Designing an antibody against a bacterial DUF2513 domain-containing protein

This site poses a mixed chemical problem: carboxylates on a helix and neighboring strands lie close to valines, isoleucines and exposed backbone. A binder has to cover the nonpolar surface while compensating any polar groups it takes out of water. The target is a bacterial DUF2513 domain-containing protein, and the binder is an antibody Fv. All structures and outcomes here are computed, and none rests on a binding measurement.

Target sequence: MKRDMNLIRHLLAYVEEQPAGSIVQQVTVPDGTDGPTVGEHIDLMIERRLIEGDVVDVNAPAFVIQRLTWEGHDFLQAVQNDTVWQKILGKAKDLGGSMTLEIAKELGKKYLMEIAGV

Starting design: VH: EVQLQQSGPELVKPGASVKVSCKASGYNIIYANIYWVKQNHGESLEWIAYIVPVKDKIFYNQKFQGKATVTLDKSSSTAFMHLNSLTSEDSAVYYCARITNRTNFWGQGTLVTVSA VL: QAVVTQESALTTSPGETVTLTCRSSTGAVTGDHYVNWVQEKPDHLFSGLIGVKNRRFPGVPARFSGSLTGDKAVLTITGAQTEDEAIYFCALEYDHQRVFGGGTKLTVL

The two are predicted to dock like this:
Amino acid sequence: MKRDMNLIRHLLAYVEEQPAGSIVQQVTVPDGTDGPTVGEHIDLMIERRLIEGDVVDVNAPAFVIQRLTWEGHDFLQAVQNDTVWQKILGKAKDLGGSMTLEIAKELGKKYLMEIAGV
Amino acid sequence: EVQLQQSGPELVKPGASVKVSCKASGYNIIYANIYWVKQNHGESLEWIAYIVPVKDKIFYNQKFQGKATVTLDKSSSTAFMHLNSLTSEDSAVYYCARITNRTNFWGQGTLVTVSA
Amino acid sequence: QAVVTQESALTTSPGETVTLTCRSSTGAVTGDHYVNWVQEKPDHLFSGLIGVKNRRFPGVPARFSGSLTGDKAVLTITGAQTEDEAIYFCALEYDHQRVFGGGTKLTVL
Repeated sequence: MKRDMNLIRHLLAYVEEQPAGSIVQQVTVPDGTDGPTVGEHIDLMIERRLIEGDVVDVNAPAFVIQRLTWEGHDFLQAVQNDTVWQKILGKAKDLGGSMTLEIAKELGKKYLMEIAGV
Repeated sequence: EVQLQQSGPELVKPGASVKVSCKASGYNIIYANIYWVKQNHGESLEWIAYIVPVKDKIFYNQKFQGKATVTLDKSSSTAFMHLNSLTSEDSAVYYCARITNRTNFWGQGTLVTVSA
Repeated sequence: QAVVTQESALTTSPGETVTLTCRSSTGAVTGDHYVNWVQEKPDHLFSGLIGVKNRRFPGVPARFSGSLTGDKAVLTITGAQTEDEAIYFCALEYDHQRVFGGGTKLTVL
């Protein structure tokens, strides 16, 4: 299963929108993304310390998400603007589709400054 | 810190019932699946049932359907296993365990002795 | 109706590498069996070692590793220590049914 950077950005935004102290056990995801794919991405995001949580049932993935981490917030802030995000995805495609979270974050900062005219 | 504390040993007569408790402490553990396991005299393990708190589902080993009933009180983070119609074959040490992708904690065990 | 088979006993020495195996009567052990390895130390002390995708649980020493090799699941202890003397169980899952192996008693002399 390939990492879906759109899904990661969506999940971070979804968790950020939840009230303080909420425990996320369900997420709304874009068109047709299956439960196992969502579960695997949540597991990766926990491993990378973007969110605090756990995958609690391996058979039909069930999960809990407590919050974004500082790293999750910083990443989301850099990439949440849709115009910035499309530029990042375009650059990833030009580079053969290979892009790390660190590179995406740095491009996010760069493109956001360009759009703001600073 | 995660801890699973089980109720103390039980000495009961054939035909009686027993209720074993398993109380969890620790923030993330309250969502973990709860497994109940029987350890027989020969050191073998048998799975009894598990509870999926997030989905409100319970799965039983068919061998223990009708013998065991498991429940969870989410507010106290305490799981229970009720064993009915006890016989000497039910004499064993019973464990609870709480397991996720990133956690695996076991209780200290509860000795159940069925004796005339 | 699956049977999960393990070696009944193994003996090793401190510093040696030892492998424990876990076989399914239904065929090859795959990721869909959600292999778990559990250690029982004296006085009924159970600890999870290796979980789904051969992931070590937090706090488990790096000398413990899991793999799927050939048709079986394998627990490897690289550089066994005297405190590793214990009984090791594997558990496989078959459509929400969990089956334990008979356990391997590891002696470290």

Numbering runs sequentially along each chain, rather than by an antibody scheme. Antibody residues are labeled heavy or light, and each trial is compared with the parent sequence, the best design up to that point.

The first trial is heavy Asn28Ser/Tyr31Gln/Asn101Ile/Arg102Ile, and predicted affinity falls sharply. In the parent, heavy Asn28 hydrogen-bonds to target Gln66, heavy Tyr31 lies against target Ile23 and Val64, heavy Asn101 pairs backbones with target Val55, and heavy Arg102 forms a salt bridge with target Asp43. The variant has no reliable modelled complex. Isoleucine cannot replace that salt bridge, but any of the substitutions could contribute.

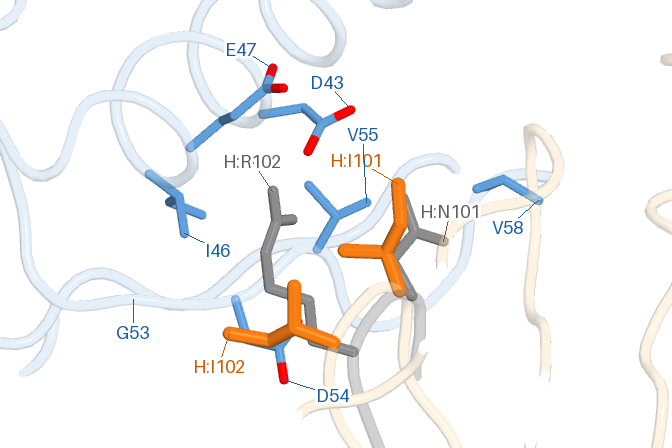
Heavy Arg102Ile and Asn101Ile near target Asp43, Ile46 and Val55, with old side chains gray, new ones orange and target residues blue. Dashes in these pictures mark polar contacts in a single prediction; the description keeps to bonds found in a majority of the models.

With heavy Tyr31Phe/Asn101His, the antibody is predicted to bind more weakly. Both new rings retain the old contacts, with heavy Phe31 also reaching target Gln66 and heavy His101 reaching target Val58. Elsewhere, heavy Asn28 loses its hydrogen bond, and heavy Val52 and Val54 lose contact with target Asp57 and Val56, respectively. Those losses may outweigh the gains.

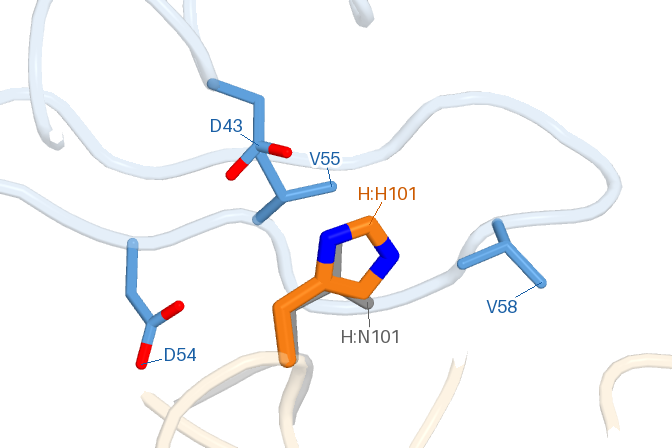
Heavy Asn101His beside target Asp43, Val55 and Val58.

Heavy Tyr31Phe/Asn33Glu/Val54Ile/Thr100Ile brings a large decrease in predicted affinity. No dependable structure emerges, so the explanation rests on the parent. There, heavy Asn33 hydrogen-bonds to the backbone of target Val56, and heavy Thr100 to target Asp54. Glutamate would bring negative charge to an acidic surface, and isoleucine at heavy 100 has no hydroxyl to offer.

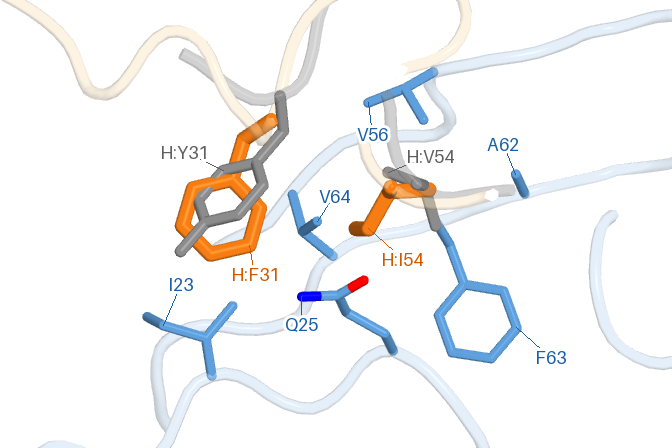
Heavy Val54Ile and Tyr31Phe, overlaid on the parent pose, near target Ile23, Gln25, Ala62 and Val64.

Next comes heavy Tyr31Asn/Tyr50Lys/Asn101Asp with light Tyr34Gln, and predicted affinity is about unchanged. Heavy Lys50 gains a salt bridge to target Asp57, where tyrosine only grazed target Asn59. Against that, heavy Asp101 sits near the like charge of target Asp43, heavy Asn31 loses target Ile23, and light Gln34 loses target Asn59. The effects plausibly cancel.

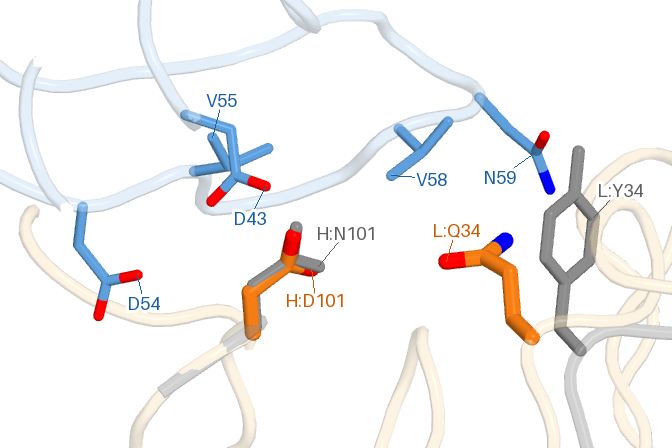
Heavy Asn101Asp and light Tyr34Gln near target Asp43, Val55, Val58 and Asn59.

For heavy Tyr31Phe/Val54Leu/Asn101Tyr with light His96Arg, predicted affinity rises, making this the parent sequence. Heavy Tyr101 keeps the backbone pairing with target Val55, adds contact with target Asp43 and Val58, and hydrogen-bonds to target Glu40. Light Arg96 goes beyond histidine's contact with target Asn59, bonding to that residue's backbone and forming a salt bridge with target Asp57. Heavy Leu54 extends to target Val64, while heavy Phe31 keeps tyrosine's partners. Broader coverage and the new charge pair probably both help, though neither is isolated.

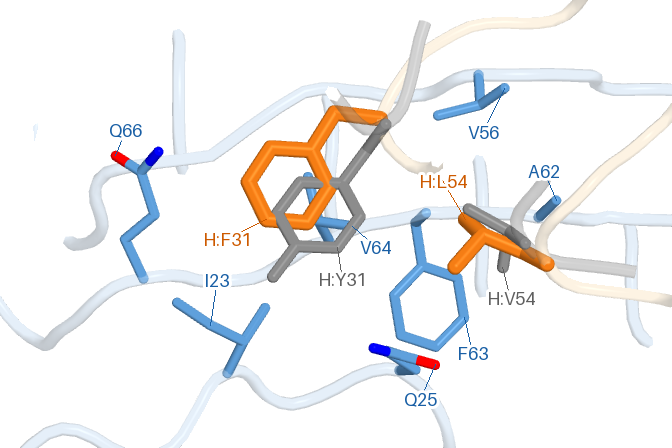
Heavy Val54Leu and Tyr31Phe near target Ile23, Gln25, Val56, Ala62 and Val64.

Predicted affinity decreases with heavy Tyr50Thr and light Arg55Leu. Light Arg55 bridges target Asp43 and Glu47 on the helix, whereas leucine makes no lasting contact. Heavy Tyr50 only brushes target Asp57 in the parent, so the lost salt bridges are the likelier cause.

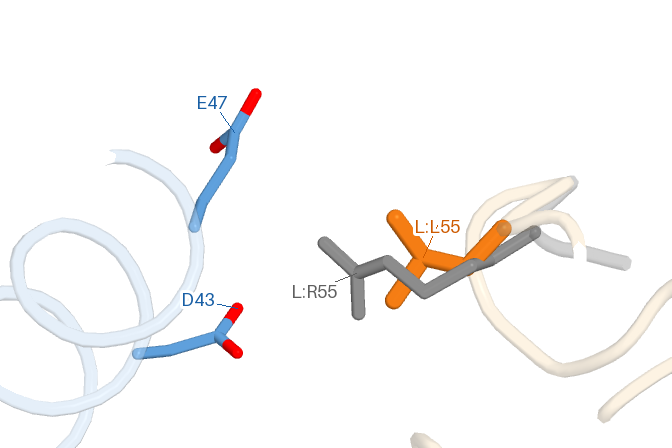
Light Arg55Leu opposite target Asp43 and Glu47.

Heavy Phe31Leu/Arg102Tyr with light Glu93Thr leaves predicted affinity much the same. Heavy Tyr102 replaces the salt bridge to target Asp43 with a hydrogen bond and still lies against target Ile46 and Asp54, suggesting that a large neutral donor can serve here. Heavy Leu31 still covers target Ile23 and Val64. Light Thr93 gives up a hydrogen bond to target Asn59, while other hydrogen bonds rearrange nearby.

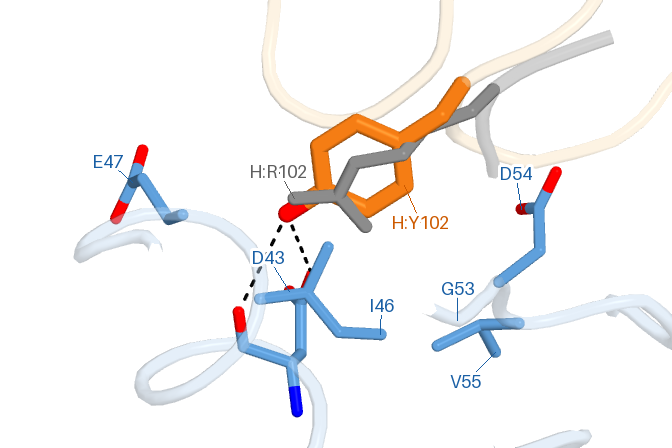
Heavy Arg102Tyr beside target Asp43, Ile46 and Asp54.

The variant carrying heavy Tyr50Ile/Tyr101Arg and light Lys53Arg/Arg55His is predicted to bind far more weakly. Its placement on the target is uncertain. It removes the heavy 101 ring, changes the light Lys53 side chain that pairs with target Glu40 and Asp43, and puts a shorter, mostly neutral residue at light 55. Positive charge alone seems insufficient without the right reach and shape.

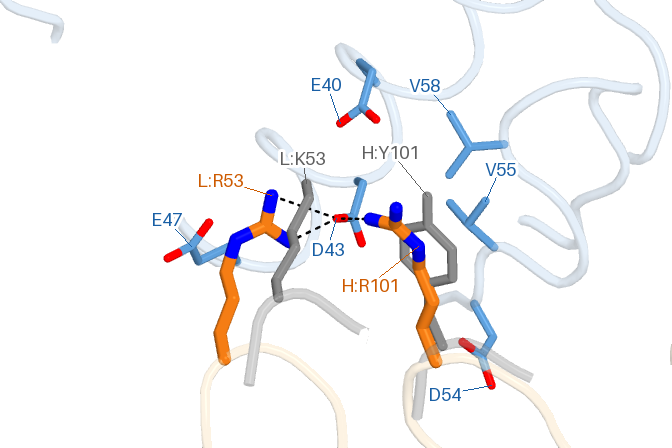
Heavy Tyr101Arg and light Lys53Arg near target Glu40, Asp43 and Val55.

Heavy Phe31Tyr/Tyr101Phe makes no appreciable difference to predicted affinity. Heavy Phe101 loses the hydrogen bond to target Glu40 but preserves the contacts with target Asp43, Val55 and Val58, and heavy Tyr31 has the same partners as phenylalanine. At both positions the hydroxyl appears optional, so the parent stays.

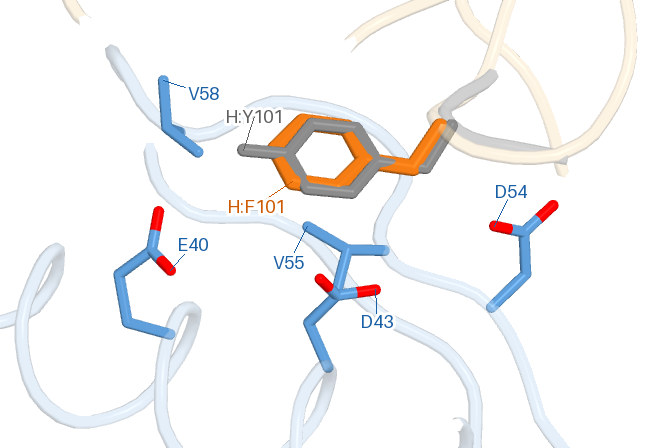
Heavy Tyr101Phe among target Glu40, Asp43, Val55 and Val58.

With heavy Asn33Leu/Thr100Ile/Arg102Met, predicted affinity falls steeply. In the parent these side chains make polar contacts with target Asp57, Asp54 and Asp43, respectively. All the replacements are nonpolar and could leave carboxylates covered without partners, though there is no trustworthy model to confirm it.

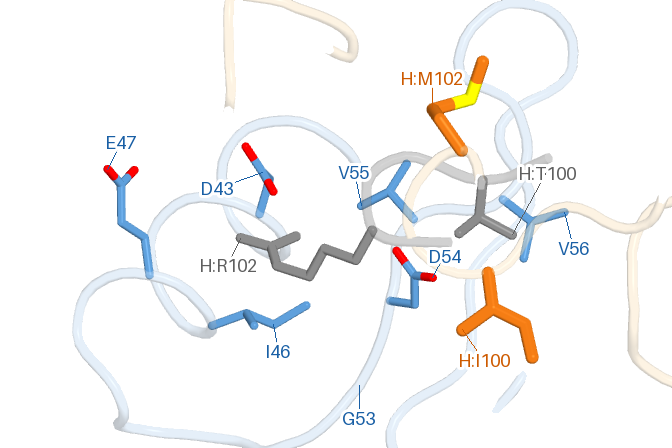
Heavy Arg102Met and Thr100Ile, overlaid on the parent pose, near target Asp43, Ile46, Asp54 and Val56.

Heavy Lys55Val/Arg102Gln with light Arg55Leu/Arg96Lys is predicted to bind much more weakly. The complex cannot be modelled with confidence. Heavy Lys55 normally touches target Ala62, and light Lys96 might still reach target Asp57. The more obvious liability is removing heavy Arg102 and light Arg55 together, since both pair with target Asp43.

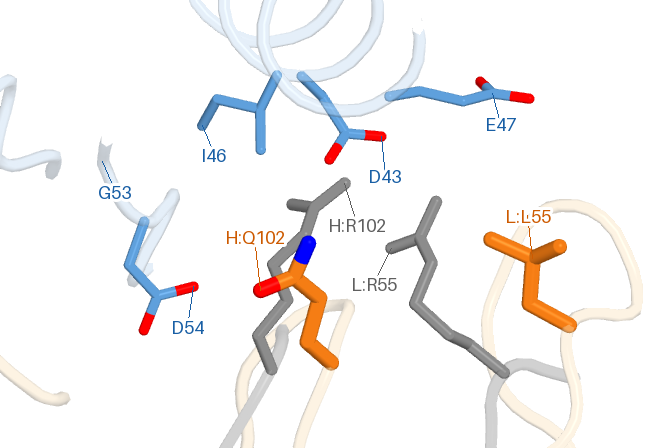
Heavy Arg102Gln and light Arg55Leu facing target Asp43, Ile46 and Glu47.

A large decrease in predicted affinity follows heavy Phe31Ile/Val52Asn with light Lys53Thr. Threonine cannot reproduce the salt bridges from light Lys53 to target Glu40 and Asp43. Branched isoleucine may also fit target Ile23 and Val64 less well than phenylalanine, while heavy Val52 has little contact to lose. Without a credible structure, these remain inferences.

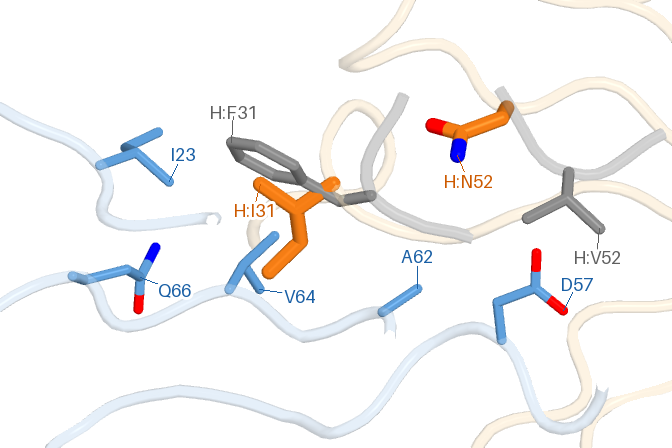
Heavy Phe31Ile and Val52Asn near target Ile23, Asp57, Ala62 and Val64.

For heavy Phe31Trp/Tyr101Ile/Thr103Ser, predicted affinity falls a long way. Again the binding geometry is unresolved. Tryptophan may crowd target Ile23 and Val64, and isoleucine, branched close to the backbone, could disturb the pairing of heavy 101 with target Val55. Heavy Thr103 only skims target Asp54 in the parent.

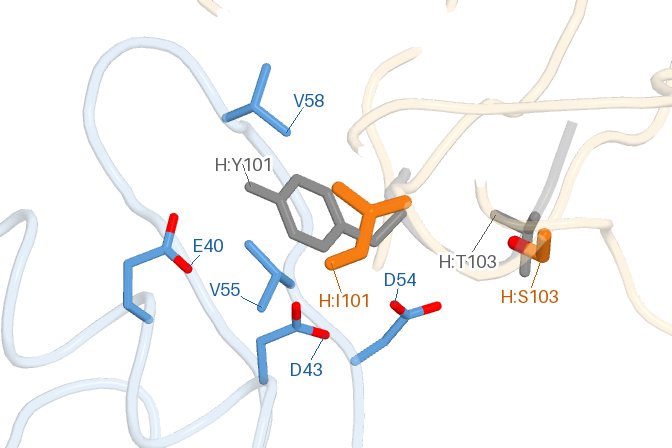
Heavy Tyr101Ile and Thr103Ser near target Asp43, Asp54, Val55 and Val58.

Predicted affinity increases with heavy Asn33Ala/Leu54Val/Thr100Ser, and these substitutions carry forward. Heavy Ala33 gives up a hydrogen bond to target Asp57, and heavy Val54 loses target Val56 and Val64. Heavy Ser100 keeps only the hydrogen bond to target Asp54. These contacts do not explain the gain, though smaller side chains may let the loops settle closer: heavy Ile30 now meets target Val64, and heavy Phe31 meets target Gln66.

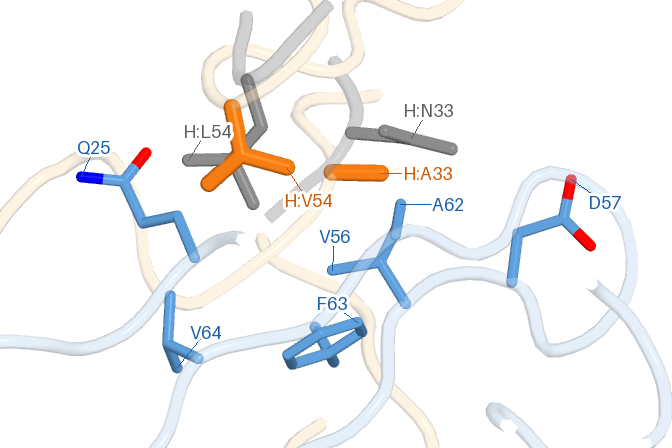
Heavy Leu54Val and Asn33Ala near target Gln25, Val56, Asp57 and Ala62.

Heavy Val54His/Arg102Val with light Arg55Asn sends predicted affinity sharply down. No convincing complex is obtained. Histidine may be awkward where valine fits against target Gln25 and Ala62, and the other substitutions remove salt bridges to target Asp43 and Glu47 along with the long side chain lying against target Ile46.

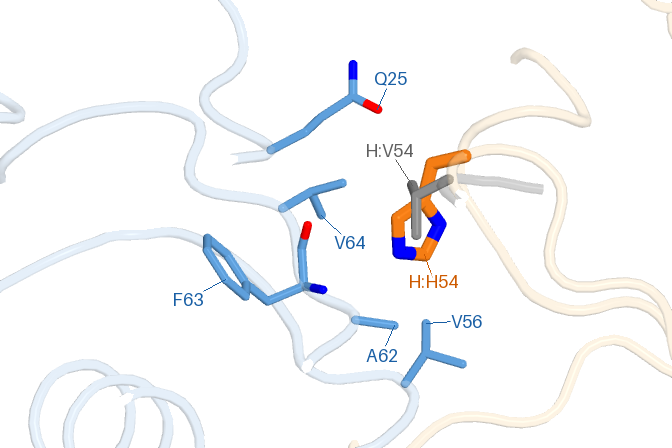
Heavy Val54His, overlaid on the parent pose, near target Gln25, Val56 and Ala62.

With heavy Tyr27Lys/Val52Tyr, the antibody is predicted to bind more tightly and becomes the parent sequence. Heavy Val52 makes only glancing contacts, whereas tyrosine rests against target Val56 and Asp57 and hydrogen-bonds to the latter. Heavy Arg102 also gains a salt bridge to target Glu47. Neither residue at heavy 27 contacts the target consistently, so heavy Tyr52 is the likelier contributor, although an indirect effect of the lysine is possible.

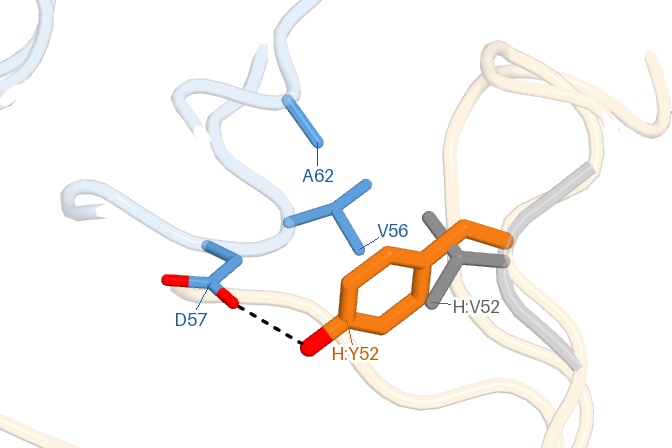
Heavy Val52Tyr beside target Val56, Asp57 and Ala62.

Heavy Tyr52Val/Tyr101Arg with light Arg55Asn/Arg96His produces a large fall in predicted affinity. Heavy Arg101 keeps the backbone pairing with target Val55 and gains a salt bridge to target Asp43. However, light Asn55 loses hold of the helix, and target Asp57 loses both its hydrogen bond from heavy Tyr52 and its salt bridge from light Arg96. The new charge pair apparently cannot cover those losses.

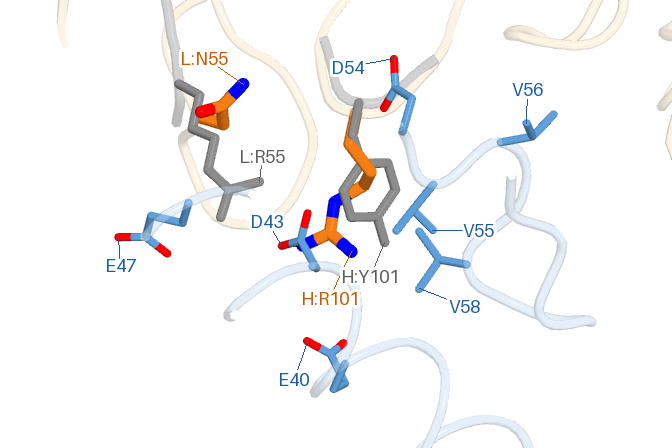
Heavy Tyr101Arg and light Arg55Asn near target Asp43, Glu47, Val55 and Val58.

The best design overall carries heavy Tyr27Lys/Tyr31Phe/Asn33Ala/Val52Tyr/Thr100Ser/Asn101Tyr and light His96Arg. It is predicted to bind far more tightly than the starting design, with a confidently modelled interface.

Final design: VH: EVQLQQSGPELVKPGASVKVSCKASGKNIIFAAIYWVKQNHGESLEWIAYIYPVKDKIFYNQKFQGKATVTLDKSSSTAFMHLNSLTSEDSAVYYCARISYRTNFWGQGTLVTVSA VL: QAVVTQESALTTSPGETVTLTCRSSTGAVTGDHYVNWVQEKPDHLFSGLIGVKNRRFPGVPARFSGSLTGDKAVLTITGAQTEDEAIYFCALEYDRQRVFGGGTKLTVL

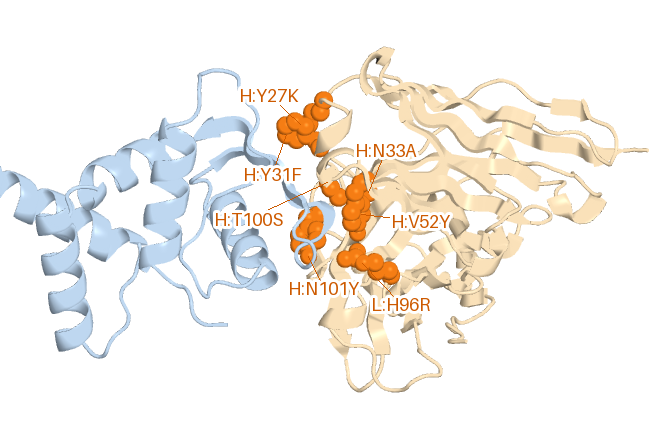
The whole final complex, with the target pale blue, the antibody pale orange and side chains that differ from the start shown as orange spheres.

Taken together, the predictions favor well-placed partners for the target's acids. Light Lys53, light Arg55 and heavy Arg102 meet target Glu40, Asp43 and Glu47 on the helix, with tyrosine a plausible alternative at heavy 102. Target Asp57 suits light Arg96 and heavy Tyr52, while target Asp54 suits small hydroxyl side chains at heavy 100 and 103.

For the nonpolar surface, the predictions favor tyrosine or phenylalanine at heavy 101, covering target Val55 and Val58 while preserving the backbone pairing. Heavy Ile30 and Phe31 cover target Ile23 and Val64, with tyrosine or leucine also tolerated at heavy 31. Compact heavy Ala33 and Val54 complete the fit.

The predictions argue against removing the basic side chains at light 53 and 55, placing aliphatic residues at heavy 100 or 102, or using isoleucine or arginine at heavy 101. Because every trial combines substitutions, these are patterns across variants, and the contribution of any single side chain remains an inference.